The target is a metal ABC transporter substrate-binding protein from Cellulomonas carbonis.

Target sequence: MAVDPVTGVLHLTGELDAESGPTLLSDLVRHAVEARDVVVDASGLTFVDHTAVQALLHARRAAEAAGGGLVVVGASDVLTWLAHECGAGDLLGTE

Starting binder: PPEEFFKKIRNGDQDFMLRTLDEAEEKGVSAEEAVEIAELMDKGRDDEEAARELFEKIKAILNR

Predicted complex (target, then binder):
Amino acid sequence: MAVDPVTGVLHLTGELDAESGPTLLSDLVRHAVEARDVVVDASGLTFVDHTAVQALLHARRAAEAAGGGLVVVGASDVLTWLAHECGAGDLLGTE
Amino acid sequence: PPEEFFKKIRNGDQDFMLRTLDEAEEKGVSAEEAVEIAELMDKGRDDEEAARELFEKIKAILNR
């Protein structure tokens, strides 16, 4: 996870799965609470599974608890499909 | 049971972790609580003190 110091966008890279998920969730939640309105760029993710969607959902809930929100941009077709399968299509900035 | 909880956290059982988070969030967690839970879930895979602290925090949340 890398934060763009100019835009504040969180750039996710590599694999987001059961092995990396807890660390990413911890980093995402911490940043979401601090920044409140968080944009997460998923275009650099090379592998995702259903735990990726759940981690993003929990990070969004933390941002909302802090008074902000979280949206994911640049999601692959796989991540988009998984989000809809989990009933979490609104992560992608849709209604 | 606390010992099965600790085993699940130490083994990195992501489905168990996510289900546990879902239950806690249904009770309504603050932003600070969400940060603490996420950090403890990450650390608890390698740290028994962190896993124990996570268990107590979750138990307290579910009982309120």
């Amino acid at each position: 996870m890398a934060v763009d110091p100019v835009t504040g966008v969180l750039h996710l890279t590599g694999e987001l799965d059961a092995e990396s998920g807890p660390t990413l969730l911890s980093d995402l939640v911490r940043h979401a609470v601090e920044a409140r309105d968080v944009v997460v760029d998923a275009s650099g993710l090379t592998f995702v599974d259903h735990t990726a969607v759940q981690a993003l959902l929990h990070a969004r809930r933390a941002a909302e608890a802090a008074g902000g929100g979280l949206v994911v941009v640049g999601a692959s077709d796989v991540l988009t499909w998984l989000a809809h399968e989990c009933g979490a299509g609104d992560l992608l900035g849709t209604e | 049971p606390p010992e099965e909880f600790f085993k699940k956290i130490r083994n990195g059982d992501q489905d168990f972790m996510l289900r546990t988070l879902d239950e806690a969030e249904e009770k309504g967690v603050s932003a600070e609580e969400a940060v603490e839970i996420a950090e403890l879930m990450d650390k608890g895979r390698d740290d028994e003190e962190a896993a124990r602290e996570l268990f107590e925090k979750i138990k307290a949340i579910l009982n309120r």

All structures here are computed, so every effect on binding is a prediction, not a measurement.

## Mutant 1

On binder helix 2, E25 hydrogen-bonds to target H58 and forms a salt bridge with R61. On helix 3, A34 grazes target V29 and A62, while binder D42 and R45 both hydrogen-bond to target T23. What does E25Q+A34M+D42W+R45L do?

It scores far below the starting design, with no reliable binding pose. Losing the salt bridge and both bonds to T23 may loosen both ends of the interface.

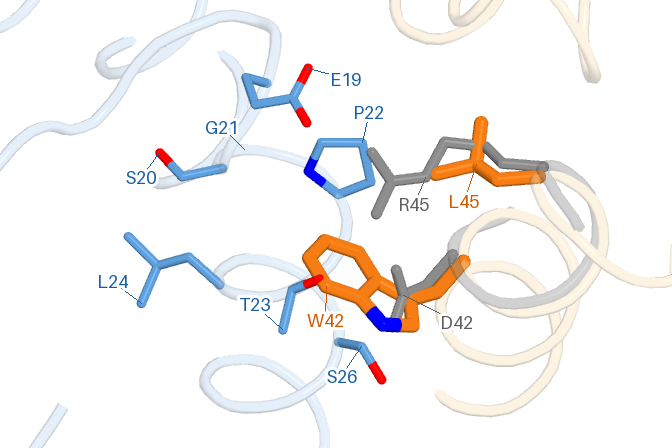
D42W and R45L are overlaid on the earlier pose near target E19, P22 and T23, with old side chains gray, new ones orange and target residues blue. Dashes in these pictures mark polar contacts in a single prediction; some don't hold up in repeat predictions, and the text doesn't count them.

## Mutant 2

Binder L18 and L21 lie against target H58, E39 pairs with target R30, and R45 bonds to target T23 and the E19 backbone. How does L18D+L21P+E39Q+R45Y fare?

Binding is predicted to weaken greatly, and the pose is uncertain. Proline may disrupt helix 2, and aspartate puts charge on a packing surface, but neither is tested alone.

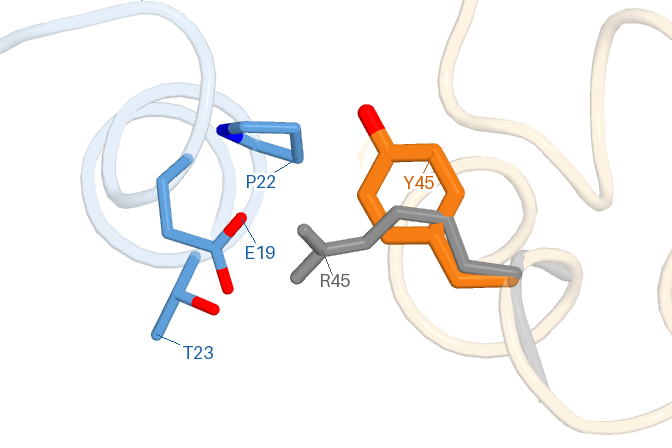
R45Y is overlaid on the earlier pose beside target E19, P22 and T23.

## Mutant 3

Binder M17 brushes target P22, L18 rests on target T51, Q54 and H58, and A38 fits against target L25, S26 and V29. What follows from M17E+L18F+A38S+R45K, which also replaces the arginine bonded to target E19 and T23?

Predicted binding is about the same, so the starting design stays. F18 adds contact with target A55, while K45 loses the hydrogen bonds but still meets P22. Gains and losses may cancel.

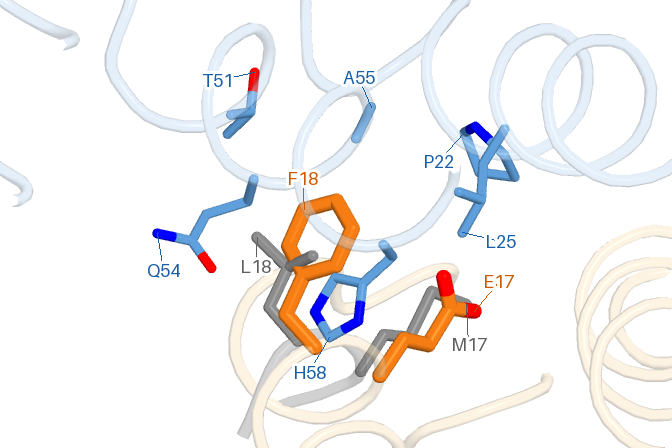
L18F and M17E appear with target P22, T51, Q54, A55 and H58.

## Mutant 4

What if L18F+E39D enlarges the binder residue on target T51, Q54 and H58 and shortens the acid paired with target R30?

The mutant scores level with the start and is set aside. F18 again reaches target A55, while D39 loses the salt bridge and only skims target S26. That bridge seems dispensable, at least alongside F18.

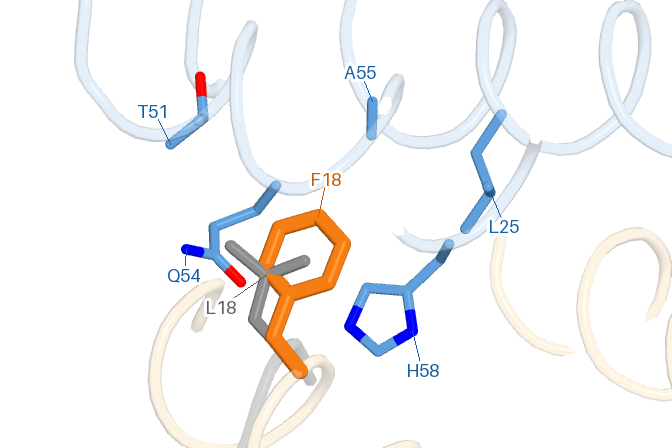
L18F is shown among target L25, T51, Q54, A55 and H58.

## Mutant 5

Binder E25 and E39 form salt bridges with target R61 and R30, respectively. What is the effect of E25K+E39Y?

It is predicted to weaken binding sharply, and no dependable pose emerges. Since the R30 bridge was expendable in mutant 4, repulsion between K25 and target R61 is the likelier cause, though tyrosine's bulk may contribute.

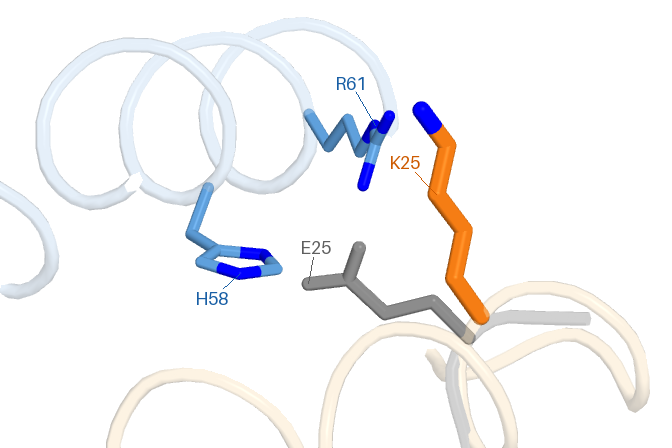
E25K is overlaid on the earlier pose next to target H58 and R61.

## Mutant 6

Binder M17 lightly touches target P22, and R45 covers that proline while bonding to target E19 and T23. How does M17N+R45Y compare with the start?

It scores below it, without a trustworthy pose. Tyrosine probably cannot reproduce arginine's hydrogen bonds, and asparagine is a poorer helix former than methionine.

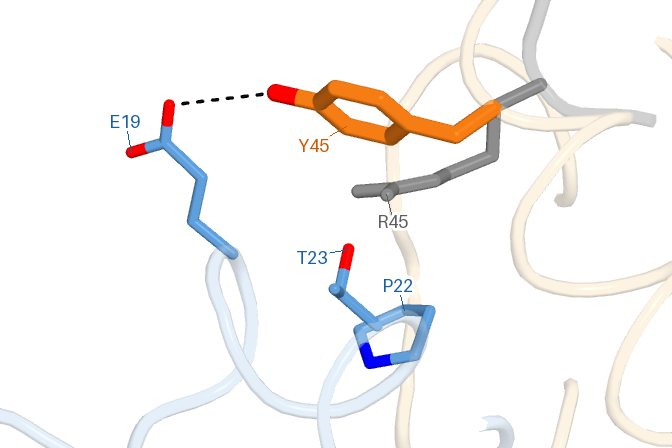
R45Y is shown with target E19, P22 and T23.

## Mutant 7

What happens when L18F+R45N replaces the binder's leucine on target T51, Q54 and H58 and its arginine at target E19, P22 and T23?

The pair is predicted to weaken binding and leaves the pose unresolved. F18 was tolerated twice, so suspicion falls on N45, which may be too short to reach the target.

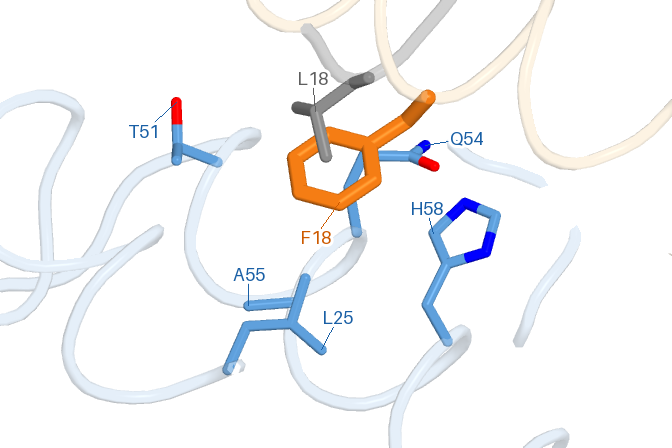
L18F appears beside target T51, Q54, A55 and H58.

## Mutant 8

On binder helix 3, A31 nestles among target V33, A65 and A66, and A34 just reaches target V29 and A62. Where does A31G+A34E land?

This mutant scores below the start, and its placement is unclear. Glycine removes a packing methyl group and glutamate brings charge to a nonpolar patch, so either could be responsible.

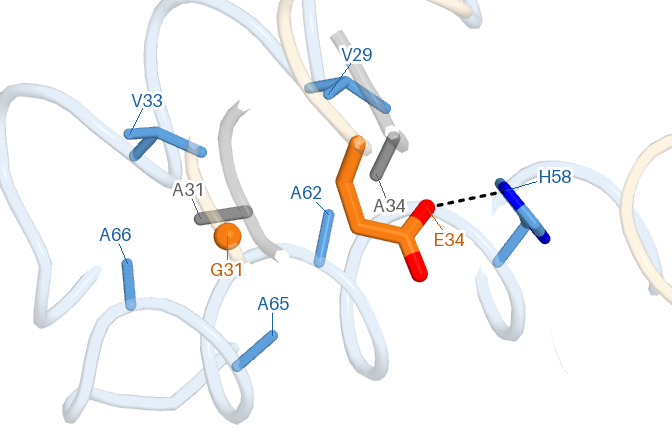
A31G and A34E are shown with target V29, V33, A62, A65 and A66.

## Mutant 9

Binder D15 hydrogen-bonds to target H50, as R45 does to target E19 and T23. What comes of D15N+R45K?

Binding is expected to weaken, with no settled pose. K45 was tolerated in mutant 3, so either losing the charge on D15 matters or other mutations compensated for lysine there.

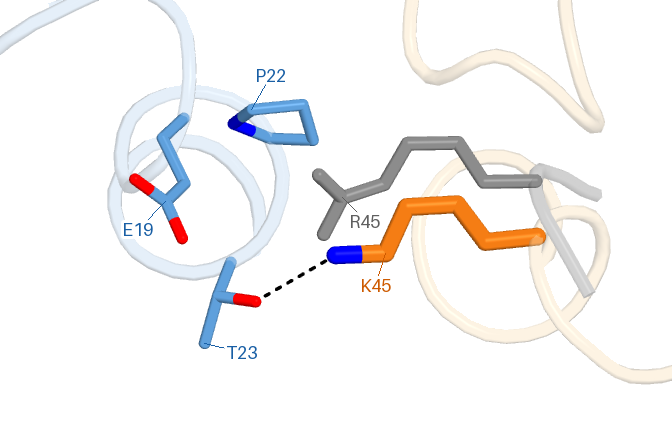
R45K appears near target E19, P22 and T23.

## Mutant 10

Binder M17 sits at the edge of target P22, and L18 lies across target T51, Q54 and H58. How does M17Y+L18Q do?

It scores far below the start and cannot be placed reliably. Together with mutant 2, this suggests that position 18 needs a hydrophobic side chain, although Y17 may share the blame.

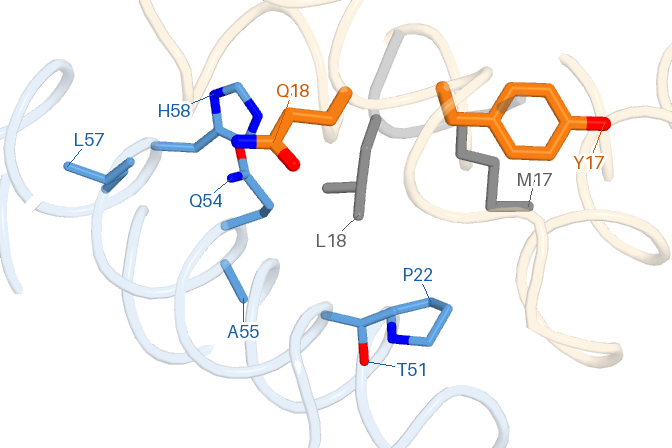
L18Q and M17Y are overlaid on the earlier pose by target P22, T51, Q54 and H58.

## Mutant 11

Binder L18 and L21 both meet target H58, A34 grazes target V29 and A62, and E39 pairs with target R30. What does L18F+L21M+A34L+E39D do?

It is predicted to strengthen binding and becomes the best design so far. F18 adds target A55, M21 reaches target L25, and L34 settles against target A62. D39 gives up the salt bridge, and E25 loses its packing against target R61.

Because L18F+E39D alone was neutral, the gain probably involves fuller hydrophobic packing by M21, L34 or both.

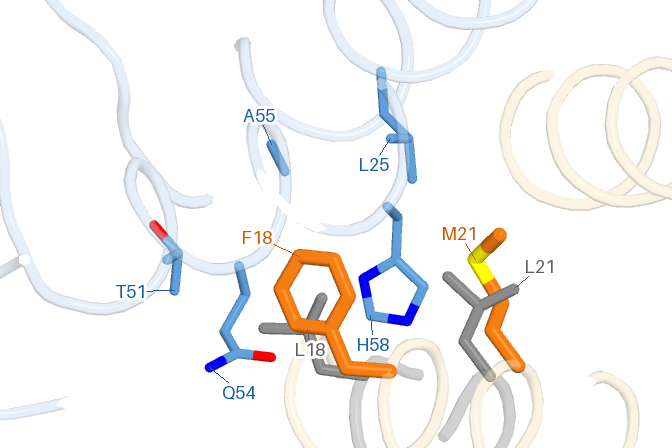
L18F and L21M are shown with target L25, T51, Q54, A55 and H58.

## Mutant 12

In this design, binder Q14 touches target A18, P22 and T51 and hydrogen-bonds to the target's D17 backbone, while binder M41 has no lasting contact. How does Q14M+M41I fare?

It scores above mutant 11 and is carried forward. M14 keeps the packing without the hydrogen bond, I41 brushes target P22, and A38 gains contact with target L25. Methionine may suit this largely nonpolar patch better, but the two mutations are not separated.

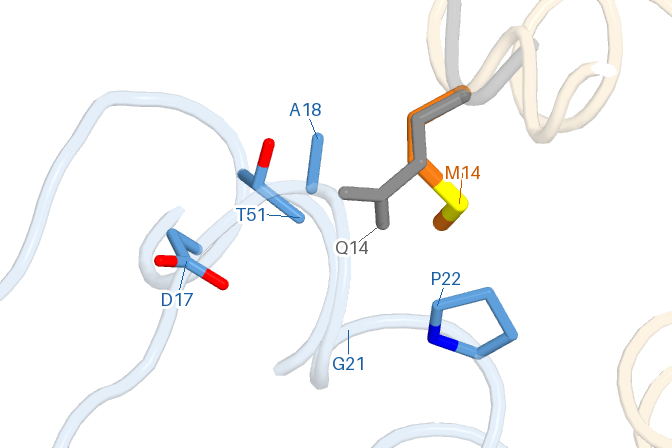
Q14M appears among target D17, A18, G21, P22 and T51.

## Mutant 13

Binder A24 makes no regular target contact, while D42 rests on target P22 and T23 and bonds to the threonine's backbone and side chain. What results from A24V+D42N?

Binding is predicted to strengthen, and both mutations stay. N42 retains those bonds and adds target S26, while V24 remains off the interface. Elsewhere, M14 loses target T51, A38 loses target S26, and R45 loses its bond to target E19. A neutral amide may be easier to bury than a carboxylate, though V24 could also contribute.

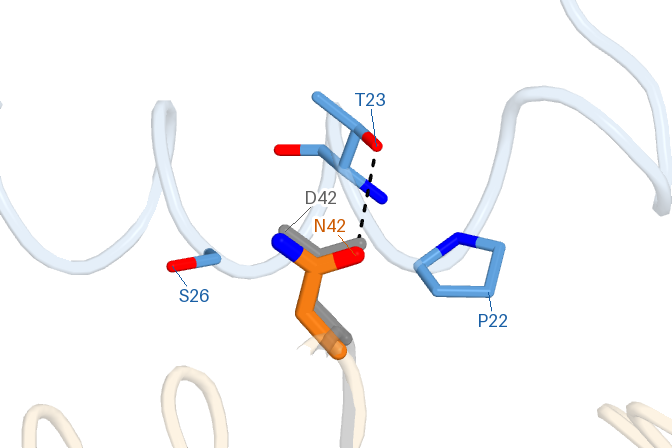
D42N is shown with target P22, T23 and S26.

## Mutant 14

Neither P2 on binder helix 1 nor E36 on helix 3 consistently touches the target. What does P2D+E36R change?

Predicted binding holds about steady, so mutant 13 remains the best design so far. The new residues also stay clear of the target, which probably explains the result.

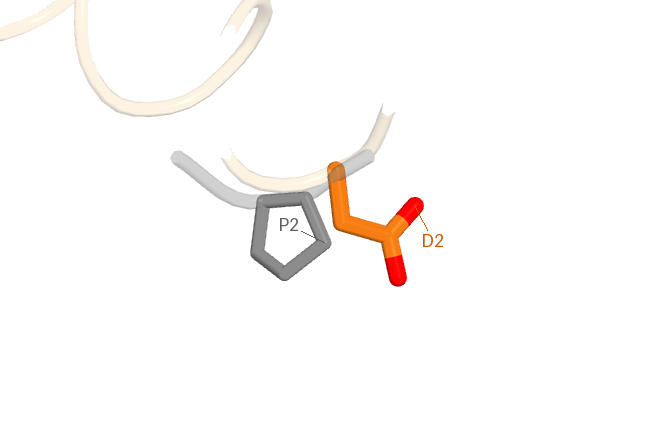
P2D is shown with no target residue close enough to draw.

## Mutant 15

Binder M17 now has no stable target contact, and the binder's loop residue V29 only skims target A65. Where does M17A+V29A land?

It scores above the best design so far and replaces it. Neither alanine holds a target contact, although M14 regains target T51. The contacts do little to explain this gain, which may be indirect.

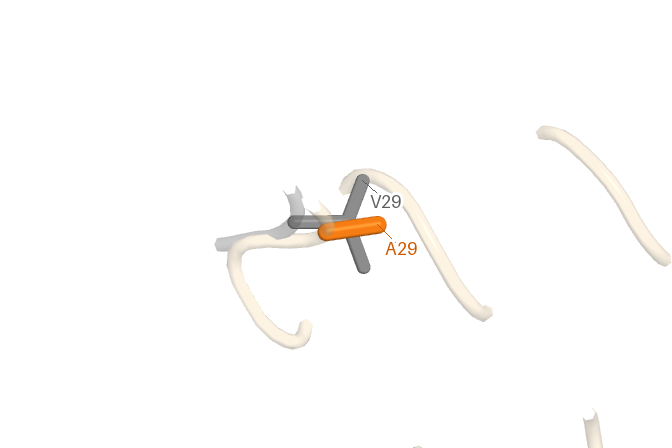
Binder V29A is shown with no target residue near enough to appear.

## Mutant 16

E48 and I58 sit on binder helix 4, without persistent target contacts. What is the effect of E48P+I58V?

The mutant roughly ties with mutant 15 and is not kept. Neither new residue engages the target, suggesting that these positions matter little to the interface.

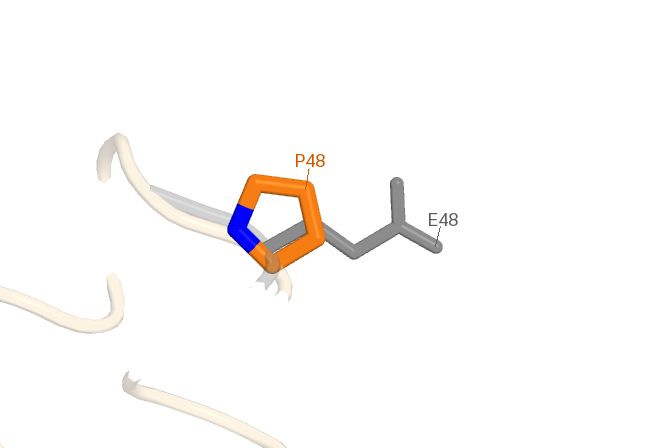
E48P appears with no target residue in range.

## Mutant 17

Binder E25 still hydrogen-bonds to target H58 and pairs with R61, while V35 lies against target V29, R30 and V33. How does E25Y+V35I compare?

It is predicted to weaken binding and is dropped. Y25 leans on R61 but loses the salt bridge and hydrogen bond, while I35 keeps valine's partners. Binder D22 and the F18 backbone gain bonds to H58, apparently without making up the loss. All three mutants replacing E25 score lower, which suggests its charge matters, though none changes it alone.

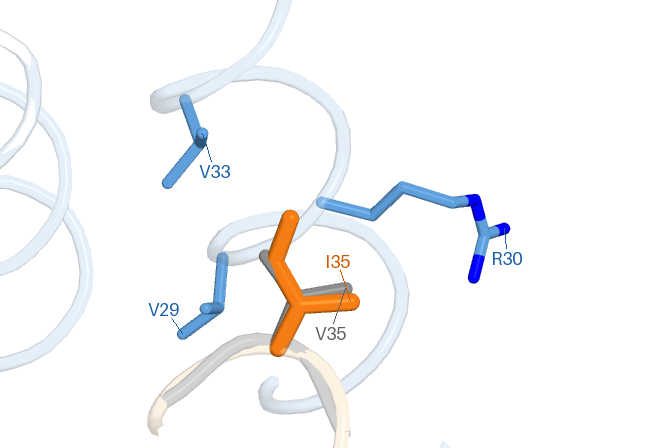
V35I is shown against target V29, R30 and V33.

## What the predictions favor

The overall best is mutant 15, which scores far above the start and has a confidently modeled interface. It carries Q14M+M17A+L18F+L21M+A24V+V29A+A34L+E39D+M41I+D42N.

Final binder: PPEEFFKKIRNGDMDFAFRTMDEVEEKGASAEELVEIADLINKGRDDEEAARELFEKIKAILNR

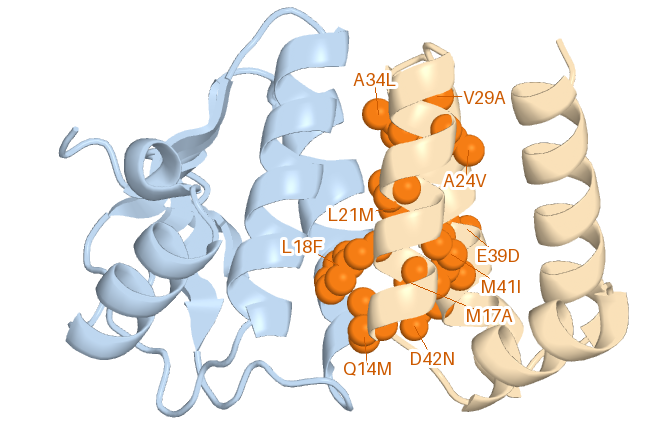
The final complex shows the target in pale blue and the binder in pale orange, with side chains that differ from the start as orange spheres.

The predictions favor a hydrophobic face spread over two binder helices. On helix 2, M14 covers the target around A18 and P22, F18 spans target L25, T51, Q54, A55 and H58, and M21 also meets H58. On helix 3, small A31 and A38 and larger L34 and V35 fit the target patch that includes L25, V29, V33, A62, A65 and A66.

Polar contacts hold the two ends. The models favor acids at binder positions 22 and 25 facing target R61, and a neutral amide at 42 with arginine at 45 bonding to target T23. The salt bridge to target R30 appears optional.

Judging from combined mutations, the changes to avoid are removing or reversing the charge at binder position 25, polar residues at 18, proline at 21, glycine at 31 with glutamate at 34, and uncharged replacements for R45.